The starting design was a helical minibinder of 67 residues, directed against the thiamine biosynthesis protein ThiS from an Acidobacteriota bacterium.

Target sequence: MKLEINGEEKSFEWPLTLLSLIEQMGLKPDRVAVELNREIVSRDRWAQTNLADGDRLEIVHFVGGGRNSCSASSAANLDFPPGTPLVTSEIH

Starting binder sequence: SARETEREFLRIFGKMSPYAPTNKDAFRAARIILRNWKRAKSLDQRREVVKVLRESYEIVDEIMRNQ

Co-folded model of the target and the binder:
């Protein structure tokens, strides 16, 4: 079966659940957030969530370093101020 | 209740979003969570969003305490 994960196509053998996918990718389940087909899925549902050919996933794996983007400059790009989630998703 | 769920979302999102400038995983998770919040059509879906928001915040907070 073919999945699109974070914009990249990858192949896996059937059957596959979200939990088994995370484990096969070598990720720690307690360090991951998942959106499946544009729907967010909480951790306790992963074992019962079956994947199908053509499924699209966004996976965030929280690594131990906060050193991404040396960029204090991303502060200028802060679109999500605390407590006011009325940002760009309102555009349409 | 829907009001309590919204309050909890805003409370936790307000605690997580300040990490976004220095942690790209927190930034990316915050974007996904916010779009799912805006897209949610039921209280159950909103509760699911808050659940994942809480899970993600706990991870980010732990990581940032390991500075």

The binder rested mainly on its second and third helices. Its Ala29, Ser56, Ile59, Val60 and Ile63 gathered around the target's Phe62, while charged side chains paired with the target's Arg31, Glu35, Asp44, Arg45 and Glu58. All structures and outcomes were computed, with no experimental affinity measurements behind them.

## Trial 1: positions 5 and 22

According to the model, changing threonine 5 to valine and threonine 22 to valine likely had no effect on binding. In the first helix, position 5 made no lasting target contact, and position 22 merely grazed the target's Asn68 before and Arg67 after. The starting design remained the baseline.

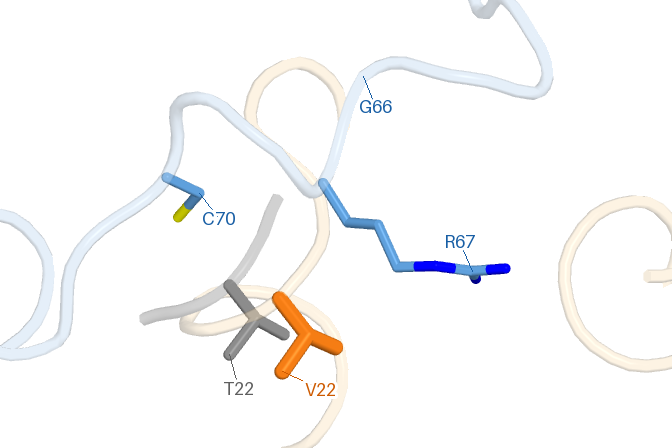
Threonine 22 to valine near the target's Gly66, Arg67 and Cys70, with the old side chain gray, the new one orange and target residues blue. Dashes in these pictures mark polar contacts in a single prediction; only those that persist from model to model count as bonds in the text.

## Trial 2: positions 32, 51 and 62

Isoleucine 32 to threonine, lysine 51 to alanine and glutamate 62 to threonine left a far weaker predicted binder. Ile32 had packed against the target's Glu35, while Lys51 and Glu62 had formed salt bridges with its Asp44 and Arg31. The variant could not be placed reliably, perhaps because neither replacement could sustain those charge pairs.

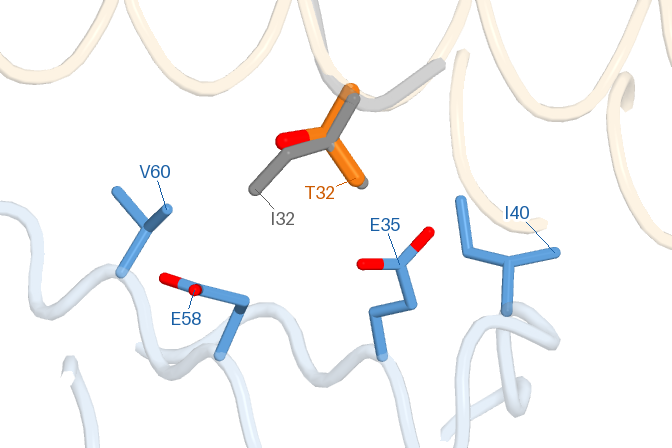
Isoleucine 32 to threonine, overlaid on the earlier pose, with the target's Glu35, Ile40, Glu58 and Val60.

## Trial 3: positions 25, 59 and 63

For aspartate 25 to tyrosine, isoleucine 59 to tryptophan and isoleucine 63 to glutamine, the computed verdict was a large loss. All three positions lost their packing on the target's Phe62, and Asp25's hydrogen bond to the target's Val63 backbone disappeared. The binder shifted, suggesting that this cluster accommodated the bulkier or more polar replacements poorly.

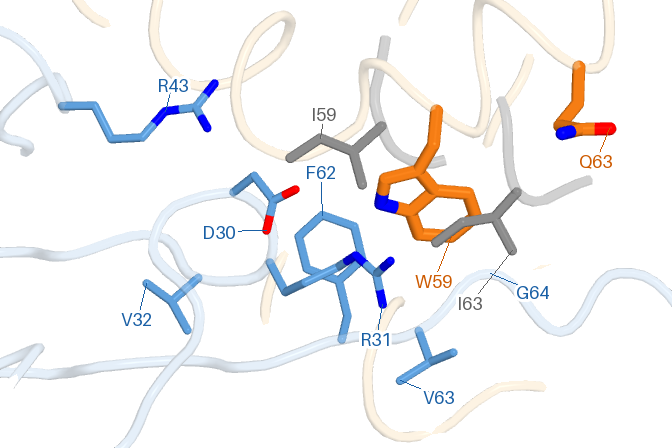
Isoleucine 59 to tryptophan and isoleucine 63 to glutamine, with target residues including Arg31, Phe62 and Gly64.

## Trial 4: positions 22 and 27

The model indicated that threonine 22 to valine with phenylalanine 27 to alanine likely enhanced binding. Position 22 remained peripheral, position 27 lost a faint contact with the target's Phe80, and the binder's Arg46 gained packing on the target's Ile91. These small changes did not clearly explain the gain. Both edits entered the baseline.

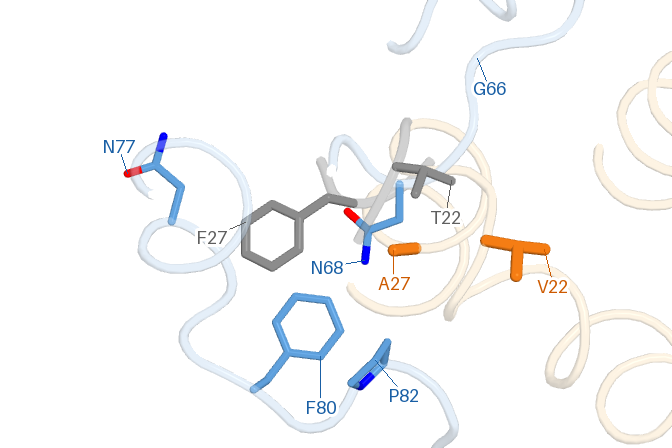
Phenylalanine 27 to alanine and threonine 22 to valine, with the target's Gly66, Asn68 and Phe80.

## Trial 5: positions 24, 36 and 63

Lysine 24 to glutamate, asparagine 36 to glutamine and isoleucine 63 to leucine produced a much weaker binder in the prediction. Position 24 stayed marginal, and Leu63 still met the target's Phe62. The longer Gln36 hydrogen-bonded to the target's backbone at Arg38 instead of Ile40. The binder moved and its Arg39 lost a salt bridge to the target's Glu35, so side-chain reach may have mattered.

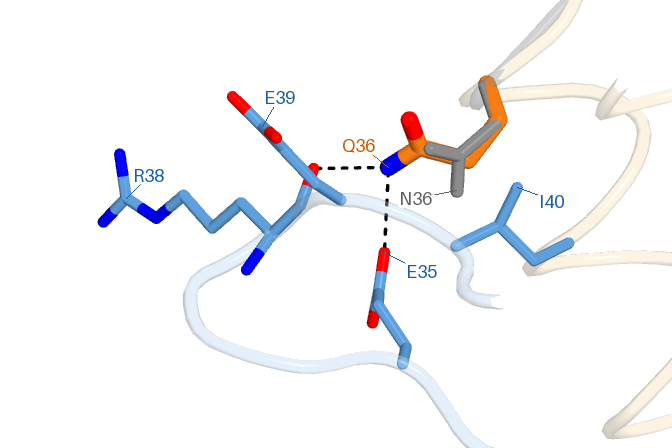
Asparagine 36 to glutamine, old binder overlaid on the new pose, with the target's Glu35, Arg38, Glu39 and Ile40.

## Trial 6: positions 39 and 62

Arginine 39 to isoleucine with glutamate 62 to arginine was computed to be a heavy loss. Ile39 could neither pair with the target's Glu35 nor hydrogen-bond to its Arg38 backbone. Reversing the charge at position 62 removed the salt bridge to the target's Arg31, plausibly adding to the cost.

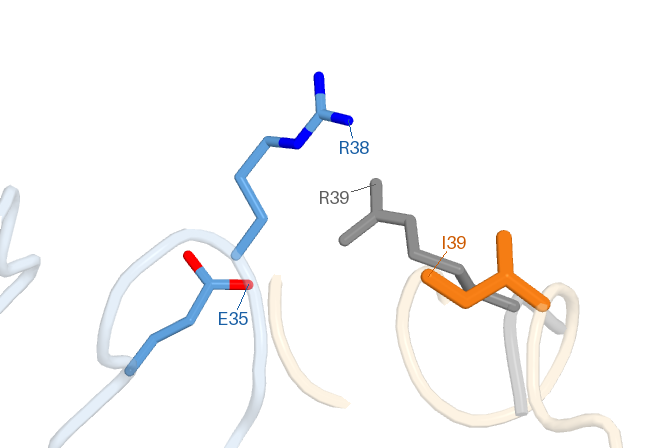
Arginine 39 to isoleucine, with the target's Glu35 and Arg38.

## Trial 7: positions 21, 34 and 45

By the model's account, proline 21 to glutamine, leucine 34 to arginine and glutamine 45 to lysine likely left binding unchanged. Gln21 only brushed the target. Arg34 gained packing on the target's Phe80 and Lys45 a salt bridge with its Glu39, while the binder's Arg46 lost its contact. The new contacts brought no net benefit, and the baseline stood.

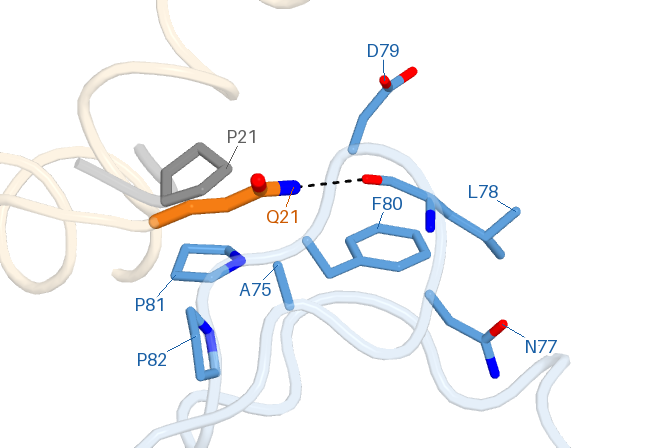
Proline 21 to glutamine, with target residues including Ala75, Leu78 and Phe80.

## Trial 8: positions 18, 21 and 34

Proline 18 to valine, proline 21 to glutamine and leucine 34 to arginine yielded a stronger predicted binder. Position 18 stayed clear of the target, and the other two only skimmed its C-terminal stretch. Replacing prolines might have steadied the first helix, but the contacts offered no explanation. All three edits joined the baseline.

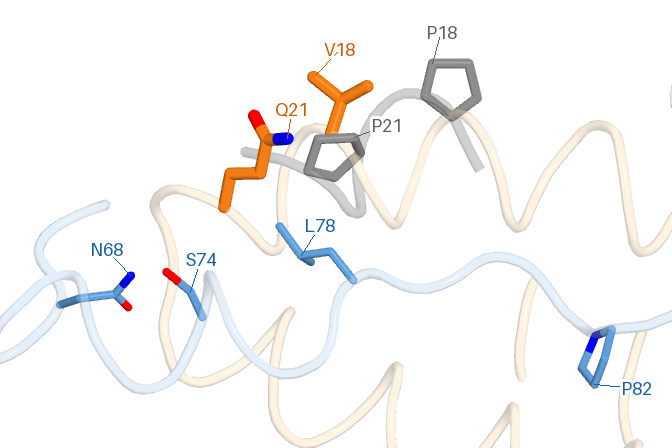
Proline 21 to glutamine and proline 18 to valine, with the target's Asn68, Ser74, Leu78 and Pro82.

## Trial 9: positions 23, 24 and 25

The predicted verdict on asparagine 23 to glutamine, lysine 24 to histidine and aspartate 25 to phenylalanine was a large loss. Gln23 made only glancing contacts, and His24 exchanged packing on the target's Asn68 for a hydrogen bond to its Ser74. Phe25 still packed against the target's Phe62 but could not hydrogen-bond to its Val63 backbone, which may explain why the binder shifted.

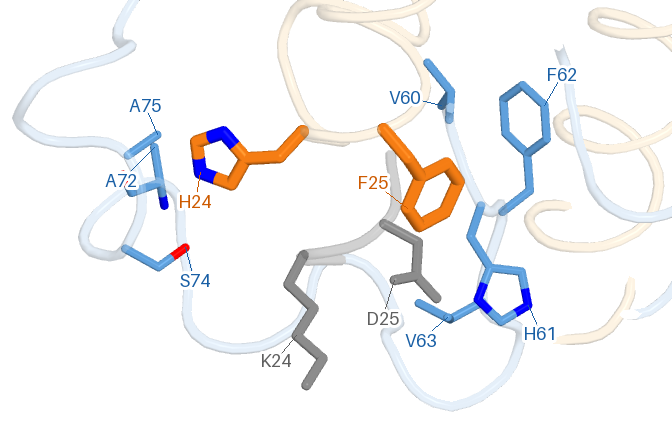
Aspartate 25 to phenylalanine and lysine 24 to histidine, with the target's Phe62, Val63 and Ser74.

## Trial 10: positions 17, 28 and 32

In the model, serine 17 to tryptophan, arginine 28 to leucine and isoleucine 32 to histidine likely diminished binding greatly. Arg28 had bonded to the target's Asn6, Glu58 and Ile59 backbone, whereas Leu28 kept only the packing on its Val60. Trp17 gained packing on the target's Leu78 and Phe80, and His32 hydrogen-bonded to its Glu35, but the binder's Arg39 lost its salt bridge there. The additions apparently could not offset the losses.

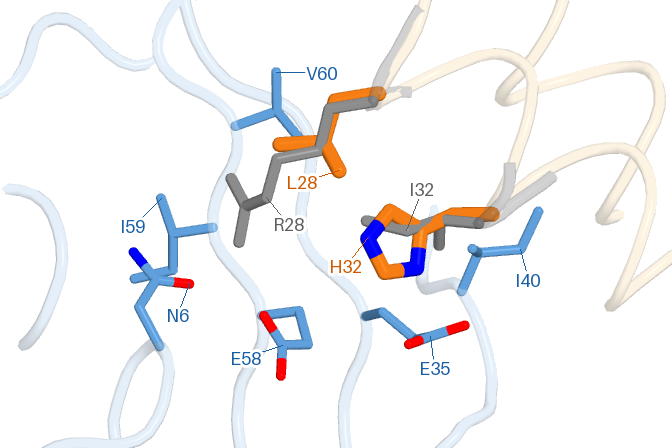
Isoleucine 32 to histidine and arginine 28 to leucine, with the target's Asn6, Glu35, Glu58 and Val60.

## Trial 11: positions 2, 24 and 56

Alanine 2 to proline, lysine 24 to proline and serine 56 to valine made the binder stronger, as modelled. Neither proline held a target contact, so the packing of Lys24 on the target's Asn68 was lost, and the pose shifted. Val56 packed on the target's Phe62 as serine had, offering the ring a more hydrophobic surface. This was a plausible but unisolated cause, and all three edits entered the baseline.

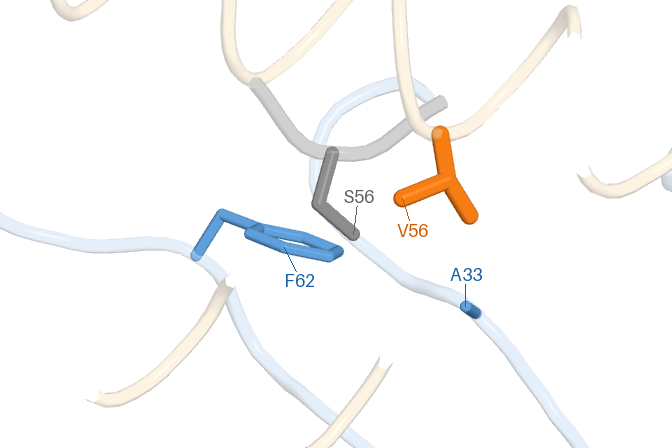
Serine 56 to valine, with the target's Ala33 and Phe62.

## Trial 12: positions 25, 48 and 67

Aspartate 25 to valine, glutamate 48 to tryptophan and glutamine 67 to threonine returned a large predicted loss. Val25 lacked the bond to the target's Val63 backbone, and Thr67 scarcely reached its Gly65. Trp48 packed broadly and bonded to the target's Ile40 backbone, but gave up hydrogen bonds to its Ser42 and the salt bridge with its Arg45. Bulk seemed a poor substitute for these polar pairings.

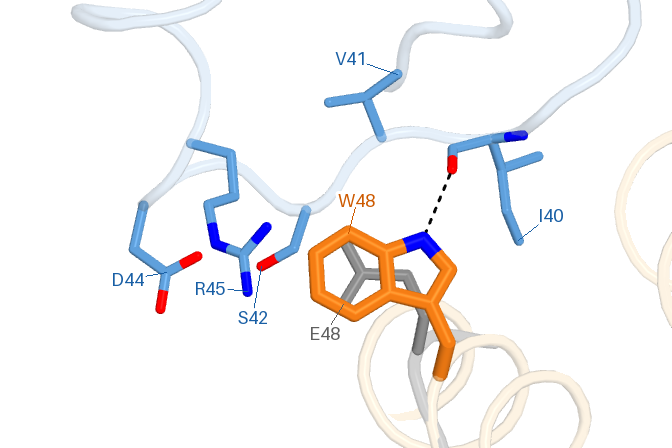
Glutamate 48 to tryptophan, with the target's Ile40, Ser42 and Arg45.

## Trial 13: positions 48 and 67

The model suggested that glutamate 48 to glutamine with glutamine 67 to lysine likely diminished binding. Gln48 retained a hydrogen bond to the target's Ser42 but, being neutral, lost the salt bridge to its Arg45. The charge may therefore have mattered, although Lys67 also left the target's Gly65 and the binder's Asp25 lost its hydrogen bond.

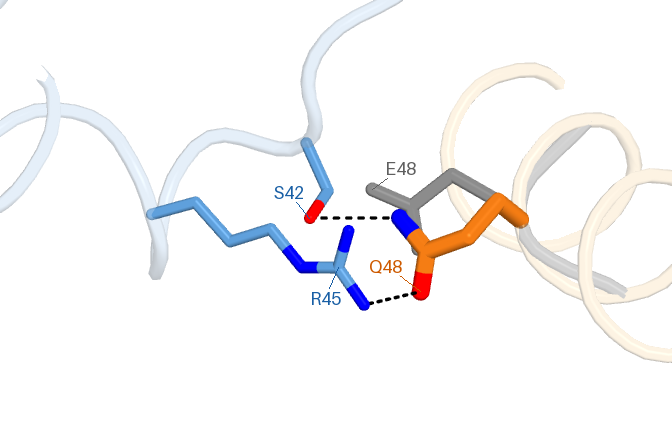
Glutamate 48 to glutamine, old binder overlaid on the new pose, with the target's Ser42 and Arg45.

## Trial 14: positions 39 and 55

Arginine 39 to threonine and glutamate 55 to aspartate left a binder expected to be weaker. Thr39 lost its hold on the target's Glu35 and Arg38. Asp55 kept the charge but no longer hydrogen-bonded to the target's Arg43 backbone. Both replacements were probably too short.

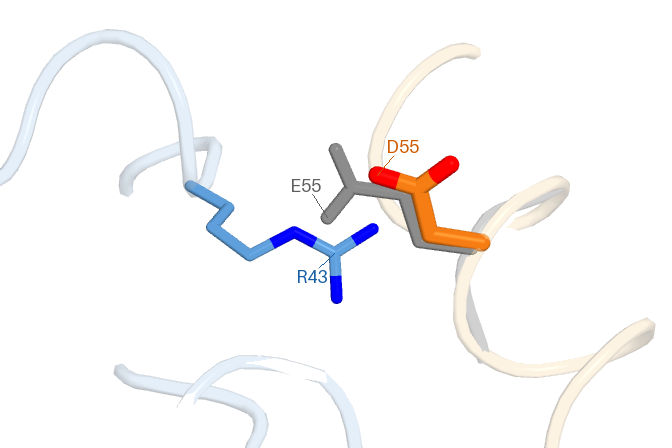
Glutamate 55 to aspartate, old binder overlaid on the new pose, with the target's Arg43.

## Trial 15: positions 49 and 63

For valine 49 to phenylalanine with isoleucine 63 to tyrosine, the computed verdict was a severe loss. Val49 had lightly touched the target's Ile40, and Ile63 had packed on its Phe62 and Gly65. No dependable pose emerged, so crowding by the aromatic rings remained a conjecture.

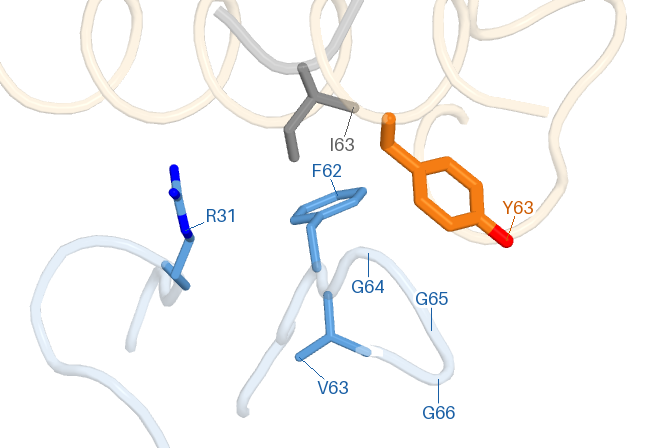
Isoleucine 63 to tyrosine, with target residues including Arg31, Phe62 and Gly65.

## Trial 16: positions 28, 36 and 59

According to the model, arginine 28 to tyrosine, asparagine 36 to serine and isoleucine 59 to phenylalanine likely weakened binding sharply. Tyr28 kept just one polar link, a hydrogen bond to the target's Glu58, and Ser36 no longer bonded to its Ile40 backbone. Phe59 retained its neighbours, but the binder moved and its Glu62 lost the target's Arg31. The thinner polar network was a likely contributor.

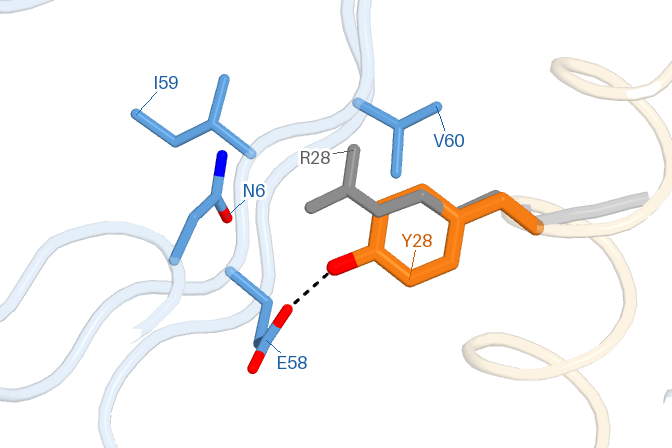
Arginine 28 to tyrosine, old binder overlaid on the new pose, with the target's Asn6, Glu58, Ile59 and Val60.

## Trial 17: positions 28, 39 and 67

Arginine 28 to threonine, arginine 39 to tryptophan and glutamine 67 to asparagine gave a weaker predicted binder. Thr28 and Trp39 still packed on the target's Val60 and Arg38 respectively, while Asn67 moved from its Gly65 to its Arg67. Both arginines' salt bridges and hydrogen bonds were gone, again suggesting that packing alone was insufficient.

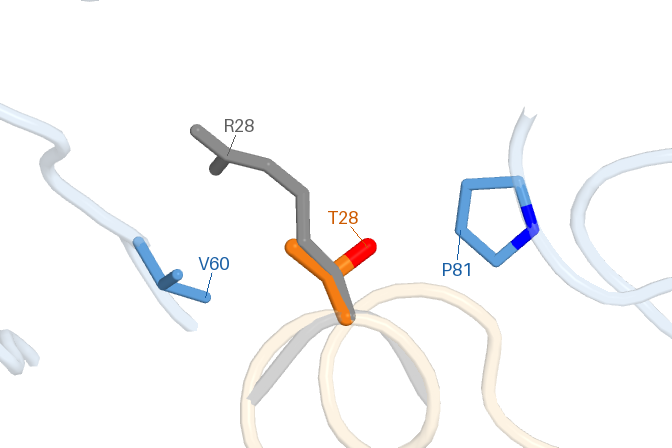
Arginine 28 to threonine, old binder overlaid on the new pose, with the target's Val60 and Pro81.

## The final design and the target's preferences

The best design came from trial 11 and combined the edits of trials 4, 8 and 11. Its modelled interface was confident, and it was predicted to bind far better than the starting design.

Final binder sequence: SPRETEREFLRIFGKMSVYAQVNPDAARAARIIRRNWKRAKSLDQRREVVKVLREVYEIVDEIMRNQ

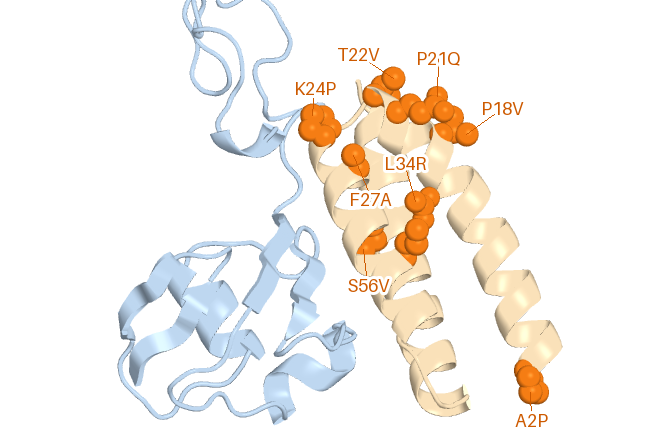
The final complex, with the target pale blue, the binder pale orange and side chains differing from the start as orange spheres.

Because edits came in groups, preferences at single positions remained inferences. The predictions favored compact hydrophobic side chains around the target's Phe62, supplied by the binder's Ala29, Val56, Ile59, Val60 and Ile63, with its Ile32 and Val52 packing on the target's Glu35 and Ile40 respectively.

Around this core, they favored complementary charges: the binder's Arg28 against the target's Glu58, Arg35 and Arg39 against Glu35, Glu48 against Arg45, Lys51 against Asp44, and Glu62 against Arg31. They also favored side chains of the right reach to hydrogen-bond with the target's backbone, namely the binder's Asp25, Asn36 and Glu55. The changes to avoid, on these predictions, were aromatic rings at binder positions 25, 59 and 63, removal or reversal of the paired charges, and altered lengths in the backbone-binding side chains.